Engineer: The target is tartrate dehydratase subunit alpha from Paenibacillaceae, possibly just one domain of it, and the binder is a nanobody.

Target sequence: MDDLLNRLPRDKHDFERVNDLKKLDKEELILLIPNLLMWLQDINWPIAIEISKLLLTIPEEVIPYVKDVLQGDDDIWKEWYLRYFVMHLPIELRQQLQEQIQRIAYKPTKGEKIEEVHITARELLGN

Starting binder: QVQLVESGGGLVQPGRSLRLSCAASGYTLFFPRMAWYRQAPGKQRELVASIFNTGSTNYADSVKGRFTISRDNGKNTVYLQMNSLKPEDTAVYYCNVLSDRYWGQGTQVTVSS

Predicted starting complex, target first:
Amino acid sequence: MDDLLNRLPRDKHDFERVNDLKKLDKEELILLIPNLLMWLQDINWPIAIEISKLLLTIPEEVIPYVKDVLQGDDDIWKEWYLRYFVMHLPIELRQQLQEQIQRIAYKPTKGEKIEEVHITARELLGN
Amino acid sequence: QVQLVESGGGLVQPGRSLRLSCAASGYTLFFPRMAWYRQAPGKQRELVASIFNTGSTNYADSVKGRFTISRDNGKNTVYLQMNSLKPEDTAVYYCNVLSDRYWGQGTQVTVSS
């Protein structure tokens, strides 16, 4: 476990370590999902897109985390997960998040409107 | 890979209090949401309370004002403070993380004269 944690990026520009994470097997990468997702809370980081690509290699294991985030109140986090993870999911897997996406698209909170999460959700629904 | 261990259940008289704990073990994990559910005999499992990493909480109407959910992120532990217990609160209480992916084995709460 500690060896896996030492492979995480050291800062927002650590593309070398993100590339090294691509060498992990899926079981190892699954163990790092929580750490990788916490990193994406600030999506202005240059490595954030590469991390989202890593998570897309194990999408079924990530979906439960995303579902929980979409039900919460961190609207910046929601916007980035919809745009950089959910929008790239295969359609059949995206359906597991359909209820959450529909709620945001048509019954957004004030914070979701400010962060334009509802616009991204409508885009996912083909509006 | 996540194991949840509930504790704190028991037999108590109506009007008394209990505090449930659930510790997630194994990996040091971050959970966006942690929750307590309960299942009374012959009934479907129902949400009791949930808490998000931001501190936001939700409660079933039947427990509002009596139960308080809290979490310690450093210990990956979620708590349920249950005050003013009623016989209707009798159930097995389950801890849940990652939507419906991981569940504890449950802890029995019995409220009876």
């Amino acid at each position: 476990m500690d060896d896996l944690l030492n492979r995480l990026p050291r800062d927002k520009h650590d593309f070398e370590r993100v590339n090294d994470l691509k060498k992990l097997d899926k079981e190892e990468l699954i163990l790092l999902i929580p750490n990788l997702l916490m990193w994406l809370q600030d999506i202005n980081w240059p490595i954030a897109i590469e991390i989202s690509k890593l998570l897309l290699t194990i999408p079924e294991e990530v979906i439960p985390y995303v579902k929980d985030v979409l039900q919460g109140d961190d609207d910046i986090w929601k916007e980035w997960y919809l745009r950089y993870f959910v929008m790239h999911l295969p359609i059949e897997l995206r359906q597991q998040l359909q209820e959450q996406i529909q709620r945001i698209a048509y019954k957004p909170t004030k914070g979701e409107k400010i962060e334009e999460v509802h616009i991204t959700a409508r885009e996912l629904l083909g509006n | 890979q996540v194991q949840l261990v509930e504790s704190g259940g028991g037999l108590v008289q109506p009007g008394r209090s209990l505090r449930l704990s659930c510790a997630a073990s194994g990996y040091t994990l971050f959970f966006p949401r942690m929750a307590w559910y309960r299942q009374a005999p012959g009934k479907q499992r129902e949400l009791v309370a949930s808490i998000f990493n931001t501190g936001s909480t939700n409660y079933a109407d039947s427990v509002k004002g009596r139960f308080t959910i809290s979490r310690d992120n450093g210990k990956n532990t979620v708590y349920l403070q249950m005050n003013s217990l009623k016989p209707e609160d009798t159930a097995v209480y389950y801890c849940n993380v990652l939507s419906d992916r991981y569940w504890g084995q449950g802890t029995q709460v019995t409220v009876s004269s």

Where do they meet?

Analyst: On a mostly helical surface. The target offers a hydrophobic patch around Pro34, Met38, Val69 and Trp77, a helix face bearing Tyr65 and Asp68, and an acidic loop with Asp73 and Asp74. Broadly, the binder's CDR1 loop covers the patch, CDR3 the helix face and CDR2 the acidic loop. Numbering is sequential along each chain, without an antibody scheme. All structures and binding effects here are computed, not measured, and may be mistaken.

Engineer: What comes of isoleucine in place of the binder's Leu29, with glutamine in place of Arg33?

Analyst: Computed binding goes down sharply. Leu29 only grazes the target's Pro34, while Arg33 rests against its Asp68. Losing a positive charge beside that acid may hurt, but the variant has no reliable pose to check this against.

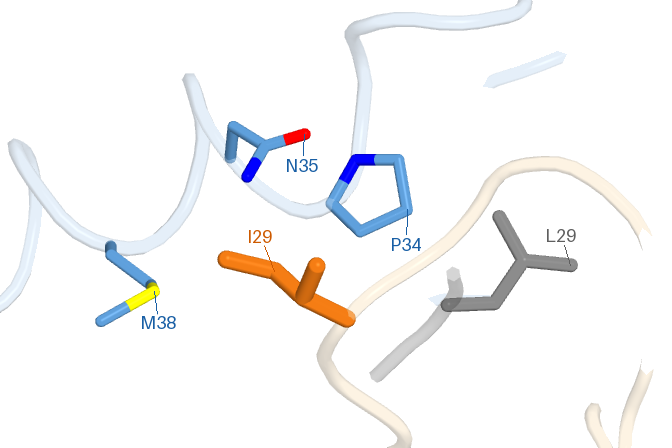
Isoleucine in place of Leu29 near target Pro34, Asn35 and Met38, with the old side chain gray, the new one orange and target residues blue. Each close-up shows one of several predicted models, with close polar atoms joined by dashes; the description keeps to bonds found in a majority of the models.

Engineer: And histidine in place of Leu98, with leucine in place of Ser99?

Analyst: The predicted effect is strongly negative. Leu98 lies against the target's Tyr65, and Ser99 hydrogen-bonds to its Asp68 and Pro64 backbone. The new arrangement is uncertain, but leucine has no hydroxyl to continue serine's side-chain bonding.

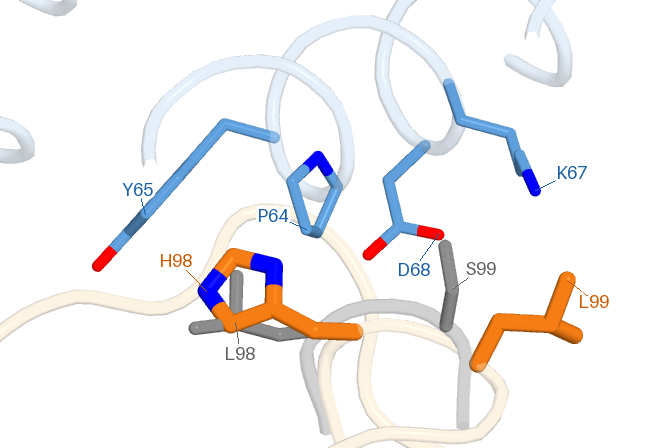
Histidine in place of Leu98 and leucine in place of Ser99, overlaid on the baseline pose near target Pro64, Tyr65 and Asp68.

Engineer: How about proline in place of Phe52 and tyrosine in place of Ser99?

Analyst: Computed binding goes far down. Phe52 ordinarily covers the target's Gln71 and Gly72, and the variant cannot be placed with confidence. Proline might distort CDR2, or tyrosine might be too bulky for serine's spot beside target Asp68.

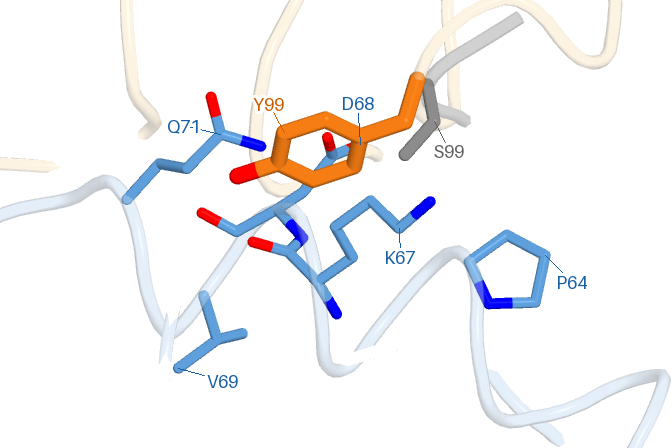
Tyrosine in place of Ser99, overlaid on the baseline pose near target Pro64, Lys67 and Asp68.

Engineer: What about methionine in place of Tyr27, lysine in place of Thr54, valine in place of Leu98 and threonine in place of Ser99?

Analyst: Computed binding goes up, and this becomes the baseline, the design that later replacements build on. Lys54 stays against the target's Asp73 and adds a salt bridge to Asp74, suiting that acidic loop. Met27 keeps target Met1 and trades Leu31 for Leu5. Val98 touches target Pro64 as well as Tyr65, while Thr99 retains the hydrogen bonds to Asp68 but drops the one to Pro64. The binder's Phe31 and Pro32 also gain packing. No single replacement can take the credit.

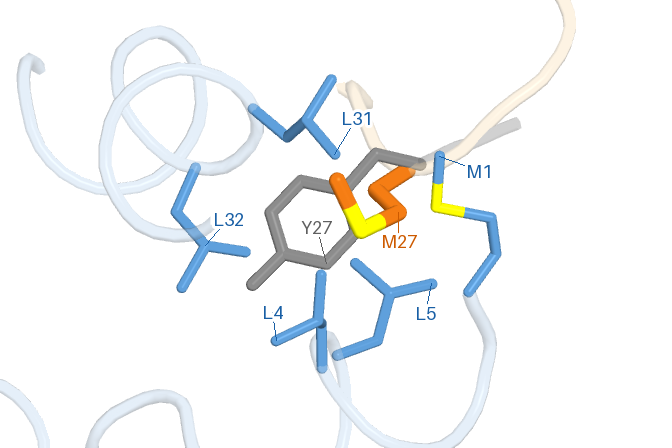
Methionine in place of Tyr27 near target Met1, Leu5 and Leu31, with the old binder overlaid on the new pose.

Engineer: What follows from lysine in place of Thr28 and leucine in place of Phe31?

Analyst: The predicted effect is positive, so both enter the baseline. Their own contacts hardly explain it: position 28 only brushes the target before and after, and Leu31 gives up phenylalanine's packing against target Pro34 and Tyr65. However, the binder's Phe30 gains contact with target Leu37 and Val69, plus a backbone hydrogen bond to Pro34. Perhaps Phe30 seats better, outweighing the packing that binder Met27 and Pro32 lose.

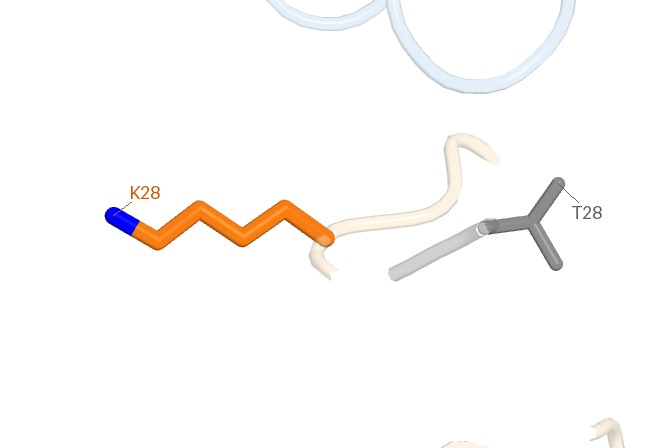
Lysine in place of Thr28, with the old binder overlaid on the new pose and no target residue near enough to draw.

Engineer: This round has lysine in place of Arg33 and asparagine in place of Thr99. How does it fare?

Analyst: Computed binding goes down steeply. Both original residues meet the target's Asp68, Thr99 through hydrogen bonds. No dependable pose emerges, so I can only infer that keeping charge and polarity is insufficient when side-chain shapes change.

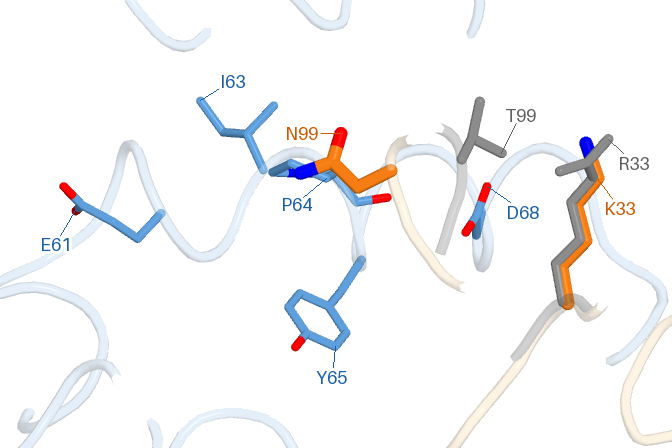
Asparagine in place of Thr99 and lysine in place of Arg33, overlaid on the baseline pose near target Pro64, Tyr65 and Asp68.

Engineer: And tryptophan in place of Phe30, with valine in place of Arg33?

Analyst: That has a large negative predicted effect. Like phenylalanine, Trp30 nestles among the target's Leu37, Met38, Gln41, Val69, Trp77 and Tyr81. It gains a hydrogen bond to Gln41 but loses the backbone bond to Pro34. Val33 still touches target Asp68, though without a complementary charge. Either loss could matter, but such similar contacts leave the size of the drop unexplained.

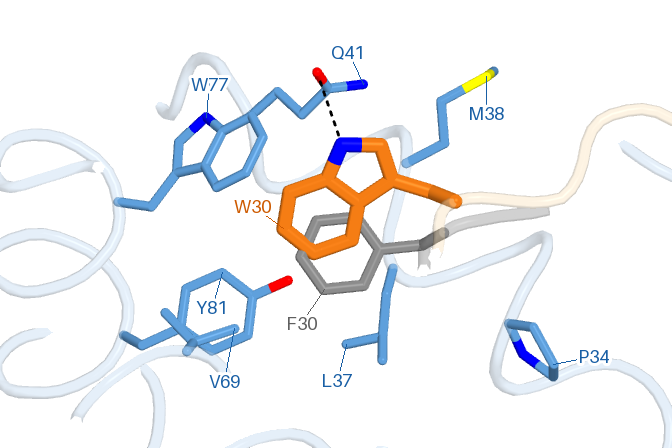
Tryptophan in place of Phe30 among target Pro34, Leu37, Gln41 and Trp77.

Engineer: What about leucine in place of Pro32 and asparagine in place of Ser56?

Analyst: Computed binding goes down a long way. Pro32 sits against the target's Asp68 and Val69, and Ser56 hydrogen-bonds to its Asp73. The variant's placement is unresolved; proline's rigidity or serine's compactness may be what it lacks.

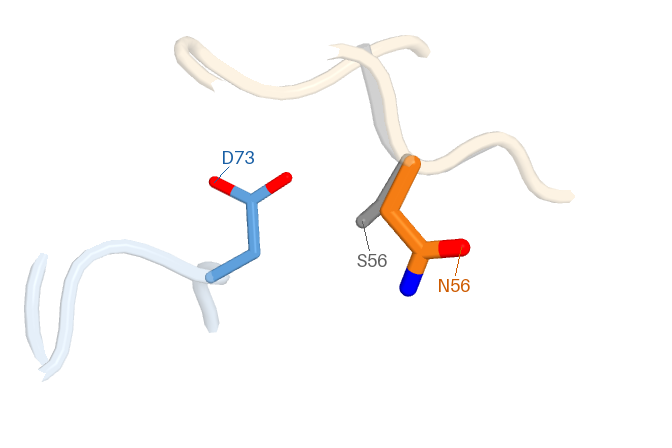
Asparagine in place of Ser56 beside target Asp73.

Engineer: Take serine in place of Phe30, alanine in place of Arg33, serine in place of Thr99 and alanine in place of Arg101. What happens?

Analyst: The predicted effect is heavily negative. There is no trustworthy pose, but serine could hardly fill Phe30's hydrophobic patch, and the alanines remove arginines that meet the target's Asp68 and Glu61. Ser99 bonds to that aspartate in the starting design, making it a less likely culprit.

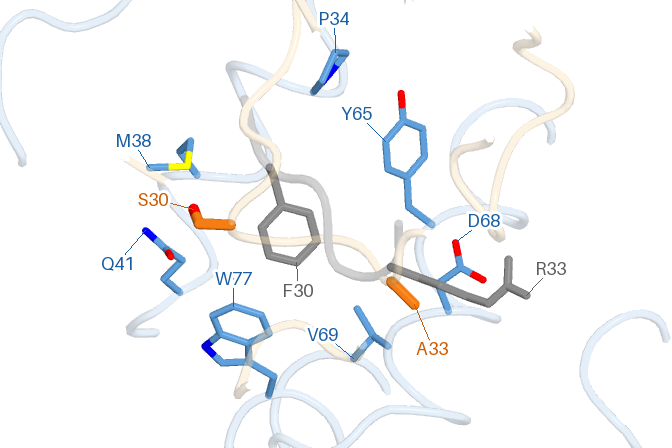
Serine in place of Phe30 and alanine in place of Arg33, overlaid on the baseline pose near target Met38, Asp68 and Trp77.

Engineer: And glutamine in place of Leu29, with serine in place of Lys54?

Analyst: Computed binding goes down markedly. In the baseline, Leu29 leans on the target's Pro34, and Lys54 lies along its Asp73 and Asp74. The new contacts are unclear, though losing a nonpolar partner for proline or a positive charge near the acids could be costly.

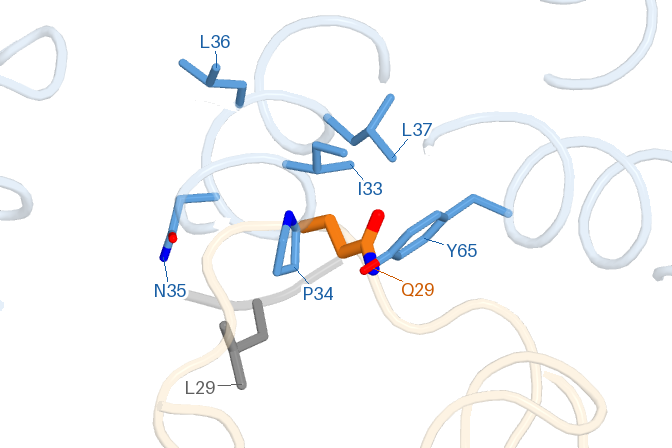
Glutamine in place of Leu29, overlaid on the baseline pose near target Pro34, Asn35 and Tyr65.

Engineer: What of tryptophan in place of Phe30, methionine in place of Phe52, asparagine in place of Val98 and alanine in place of Arg101?

Analyst: Together their predicted effect is strongly negative. Contacting residues change in every CDR, including Val98, where a polar amide replaces a nonpolar group against the target's Pro64 and Tyr65. The variant finds no convincing position, and the causes cannot be separated.

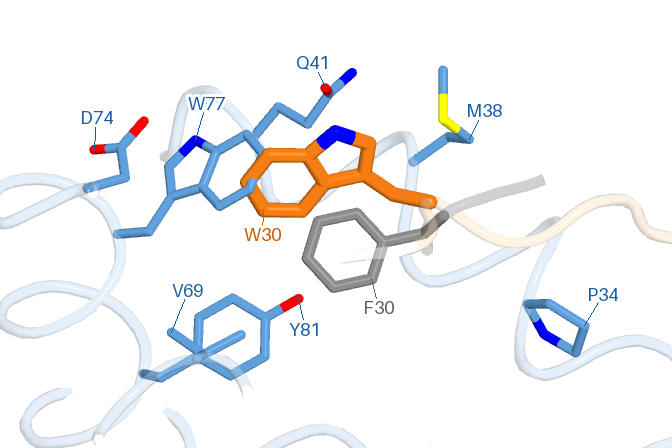
Tryptophan in place of Phe30, overlaid on the baseline pose near target Met38, Trp77 and Tyr81.

Engineer: How do leucine in place of Phe52 and arginine in place of Gly55 do?

Analyst: Computed binding goes far down. Phe52 covers the target's Gln71 and Gly72, while Gly55 bonds through its backbone to target Asp73. Arginine looks attractive near an acid, but this turn may need glycine's backbone freedom. That remains a guess without a reliable pose.

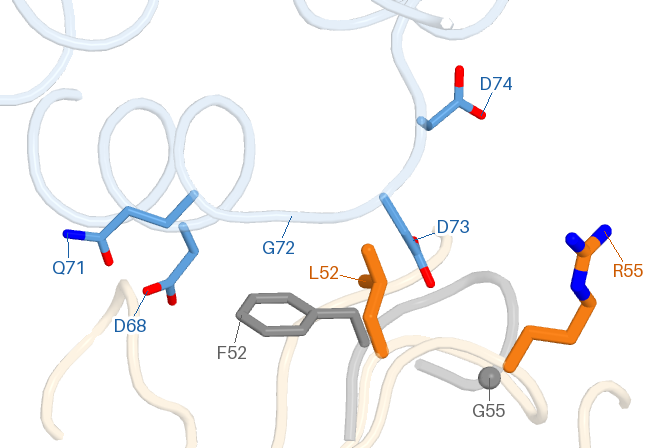
Leucine in place of Phe52 and arginine in place of Gly55, overlaid on the baseline pose near target Gln71, Gly72 and Asp73.

Engineer: And tyrosine in place of Phe30, with glycine in place of Ser56?

Analyst: The predicted effect is negative, and large. Tyr30 keeps the backbone bond to the target's Pro34 but loses its Met38, Gln41 and Tyr81, suggesting that the added hydroxyl fits poorly. Gly56 retains only a backbone bond to target Asp73, without serine's side-chain bond and packing. The binder's Asn53 also leaves target Trp77.

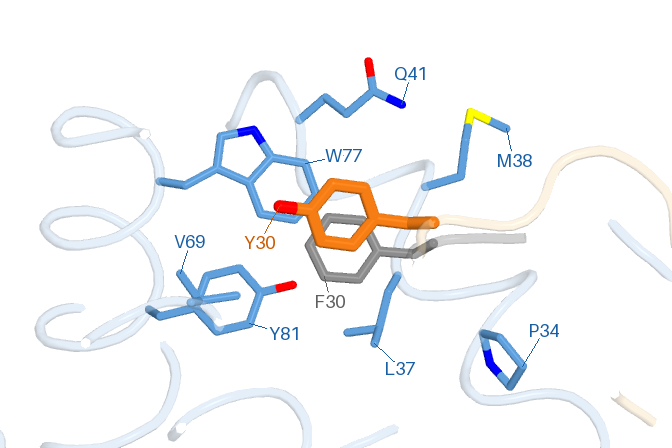
Tyrosine in place of Phe30 among target Pro34, Leu37, Val69 and Trp77.

Engineer: This round brings methionine in place of Phe30, aspartate in place of Asn53, and arginine in place of both Gly55 and Tyr102. The result?

Analyst: Computed binding goes down sharply. In the baseline, Asn53 touches the target's Trp77 and Tyr102 hydrogen-bonds to its Tyr65. The variant's pose is uncertain. Disturbing those contacts, removing Phe30's ring or constraining the Gly55 turn could each contribute.

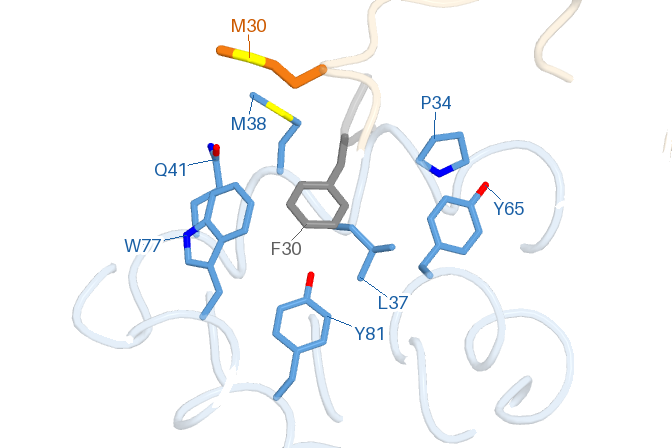
Methionine in place of Phe30, overlaid on the baseline pose near target Leu37, Met38 and Trp77.

Engineer: What about isoleucine in place of Phe30 and leucine in place of Phe52?

Analyst: A strongly negative predicted effect follows. Ile30 keeps only Trp77 from its packing partners on the target, and its backbone bonds to Gln41 instead of Pro34. Leu52 shifts from target Gln71 toward Asp73, against which binder Ser56 no longer packs. New contacts from binder Met27 and Leu29 apparently cannot compensate. Hydrophobicity without a flat ring seems insufficient at one or both positions.

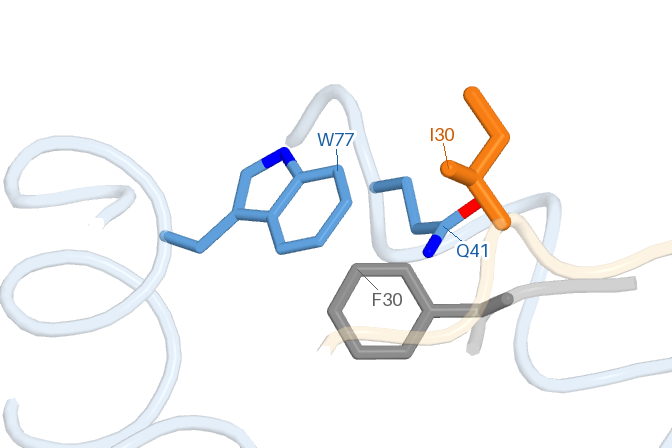
Isoleucine in place of Phe30 near target Gln41 and Trp77, with the old binder overlaid on the new pose.

Engineer: And tyrosine in place of Met27, isoleucine in place of Lys28, threonine in place of Lys54 and leucine in place of Val98?

Analyst: Computed binding goes down greatly. The baseline has Met27 on the target's Leu5 and Asn35, Lys54 on its acidic loop and Val98 on its Pro64 and Tyr65. Those binder positions revert to their starting residues, possibly undoing the earlier gain, but Ile28 is new and no firm pose settles the matter.

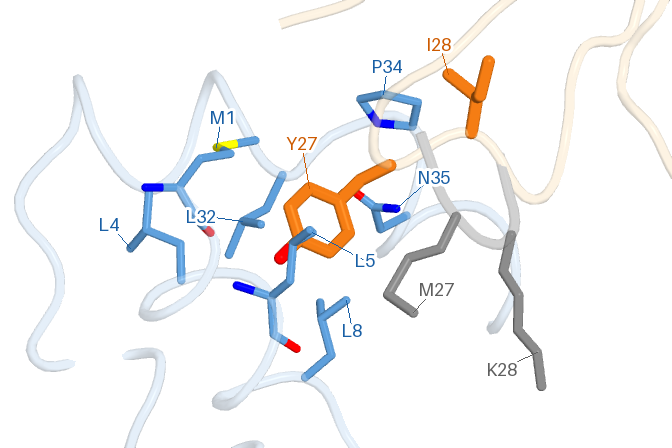
Tyrosine in place of Met27 and isoleucine in place of Lys28, overlaid on the baseline pose near target Leu5, Pro34 and Asn35.

Engineer: What happens with tyrosine in place of both Phe52 and Val98?

Analyst: Computed binding goes up, and the pair joins the baseline. Tyr52 keeps the target's Gln71 and Gly72 and extends to Asp73. Tyr98 keeps target Tyr65 and exchanges Pro64 for Asp68. Rings with polar tips plausibly suit these partly polar surfaces, though neither is tested alone. Binder Lys28 now reaches target Trp39, and binder Arg101 and Tyr102 settle against target Tyr65. Meanwhile binder Leu29 leaves target Pro34, and binder Pro32 and Arg33 leave target Asp68.

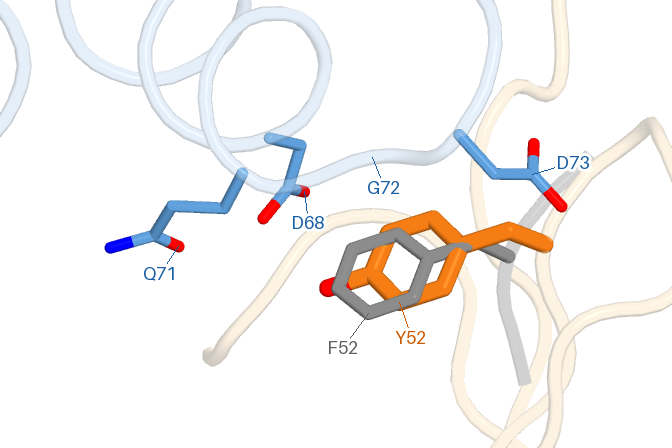
Tyrosine in place of Phe52 near target Gln71, Gly72 and Asp73.

Engineer: And phenylalanine in place of Lys54, with aspartate in place of Gly55?

Analyst: The predicted effect is heavily negative. Both original residues make backbone hydrogen bonds to the target's Asp73. Removing a positive charge and adding a negative one probably repels that acidic loop, although the variant cannot be reliably positioned.

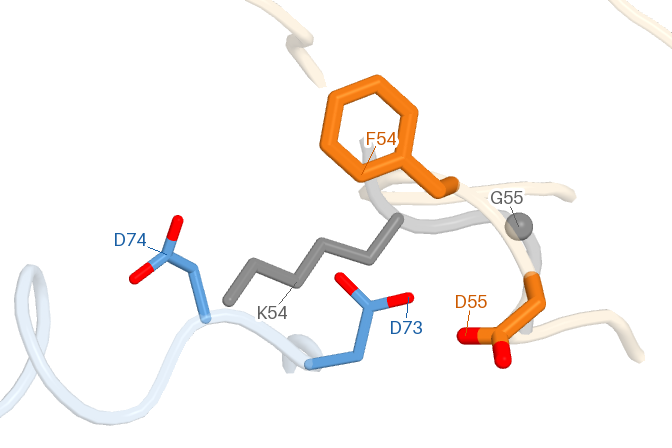
Phenylalanine in place of Lys54 and aspartate in place of Gly55, overlaid on the baseline pose near target Asp73 and Asp74.

Engineer: Which design comes out best overall?

Analyst: The baseline from the round that introduces Tyr52 and Tyr98: QVQLVESGGGLVQPGRSLRLSCAASGMKLFLPRMAWYRQAPGKQRELVASIYNKGSTNYADSVKGRFTISRDNGKNTVYLQMNSLKPEDTAVYYCNVYTDRYWGQGTQVTVSS

It also carries Met27, Lys28, Leu31, Lys54 and Thr99. Computed binding is far up from the start, with moderate confidence in the predicted interface.

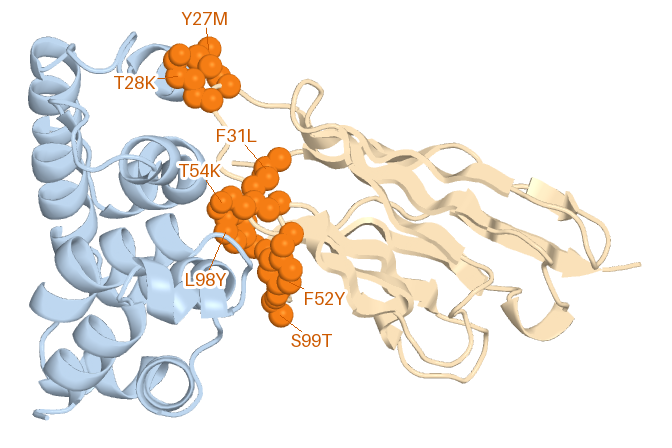
The whole final complex, with the target pale blue, the binder pale orange and side chains that differ from the start as orange spheres.

Engineer: So what does this target want from a binder?

Analyst: Since replacements always come in groups, preferences at single positions are inferences. In CDR1, the predictions favor phenylalanine at 30, filling the target's hydrophobic patch and bonding through its backbone to Pro34. Every variant that changes it fares much worse, even with another aromatic. A flexible, nonpolar Met27 suits the target's Leu5 and Leu8.

In CDR2, they favor an aromatic ring at 52 over target Gln71 and Gly72, then a positive Lys54, a flexible Gly55 and a small, hydroxyl-bearing Ser56, all hydrogen-bonded to target Asp73. In CDR3, they favor tyrosines at 98 and 102 against target Tyr65, and a small hydroxyl side chain at 99 to bond with target Asp68.

They argue against bulk at binder positions 55 and 99, losing the ring at 52, and adding negative charge beside the target's acidic loop.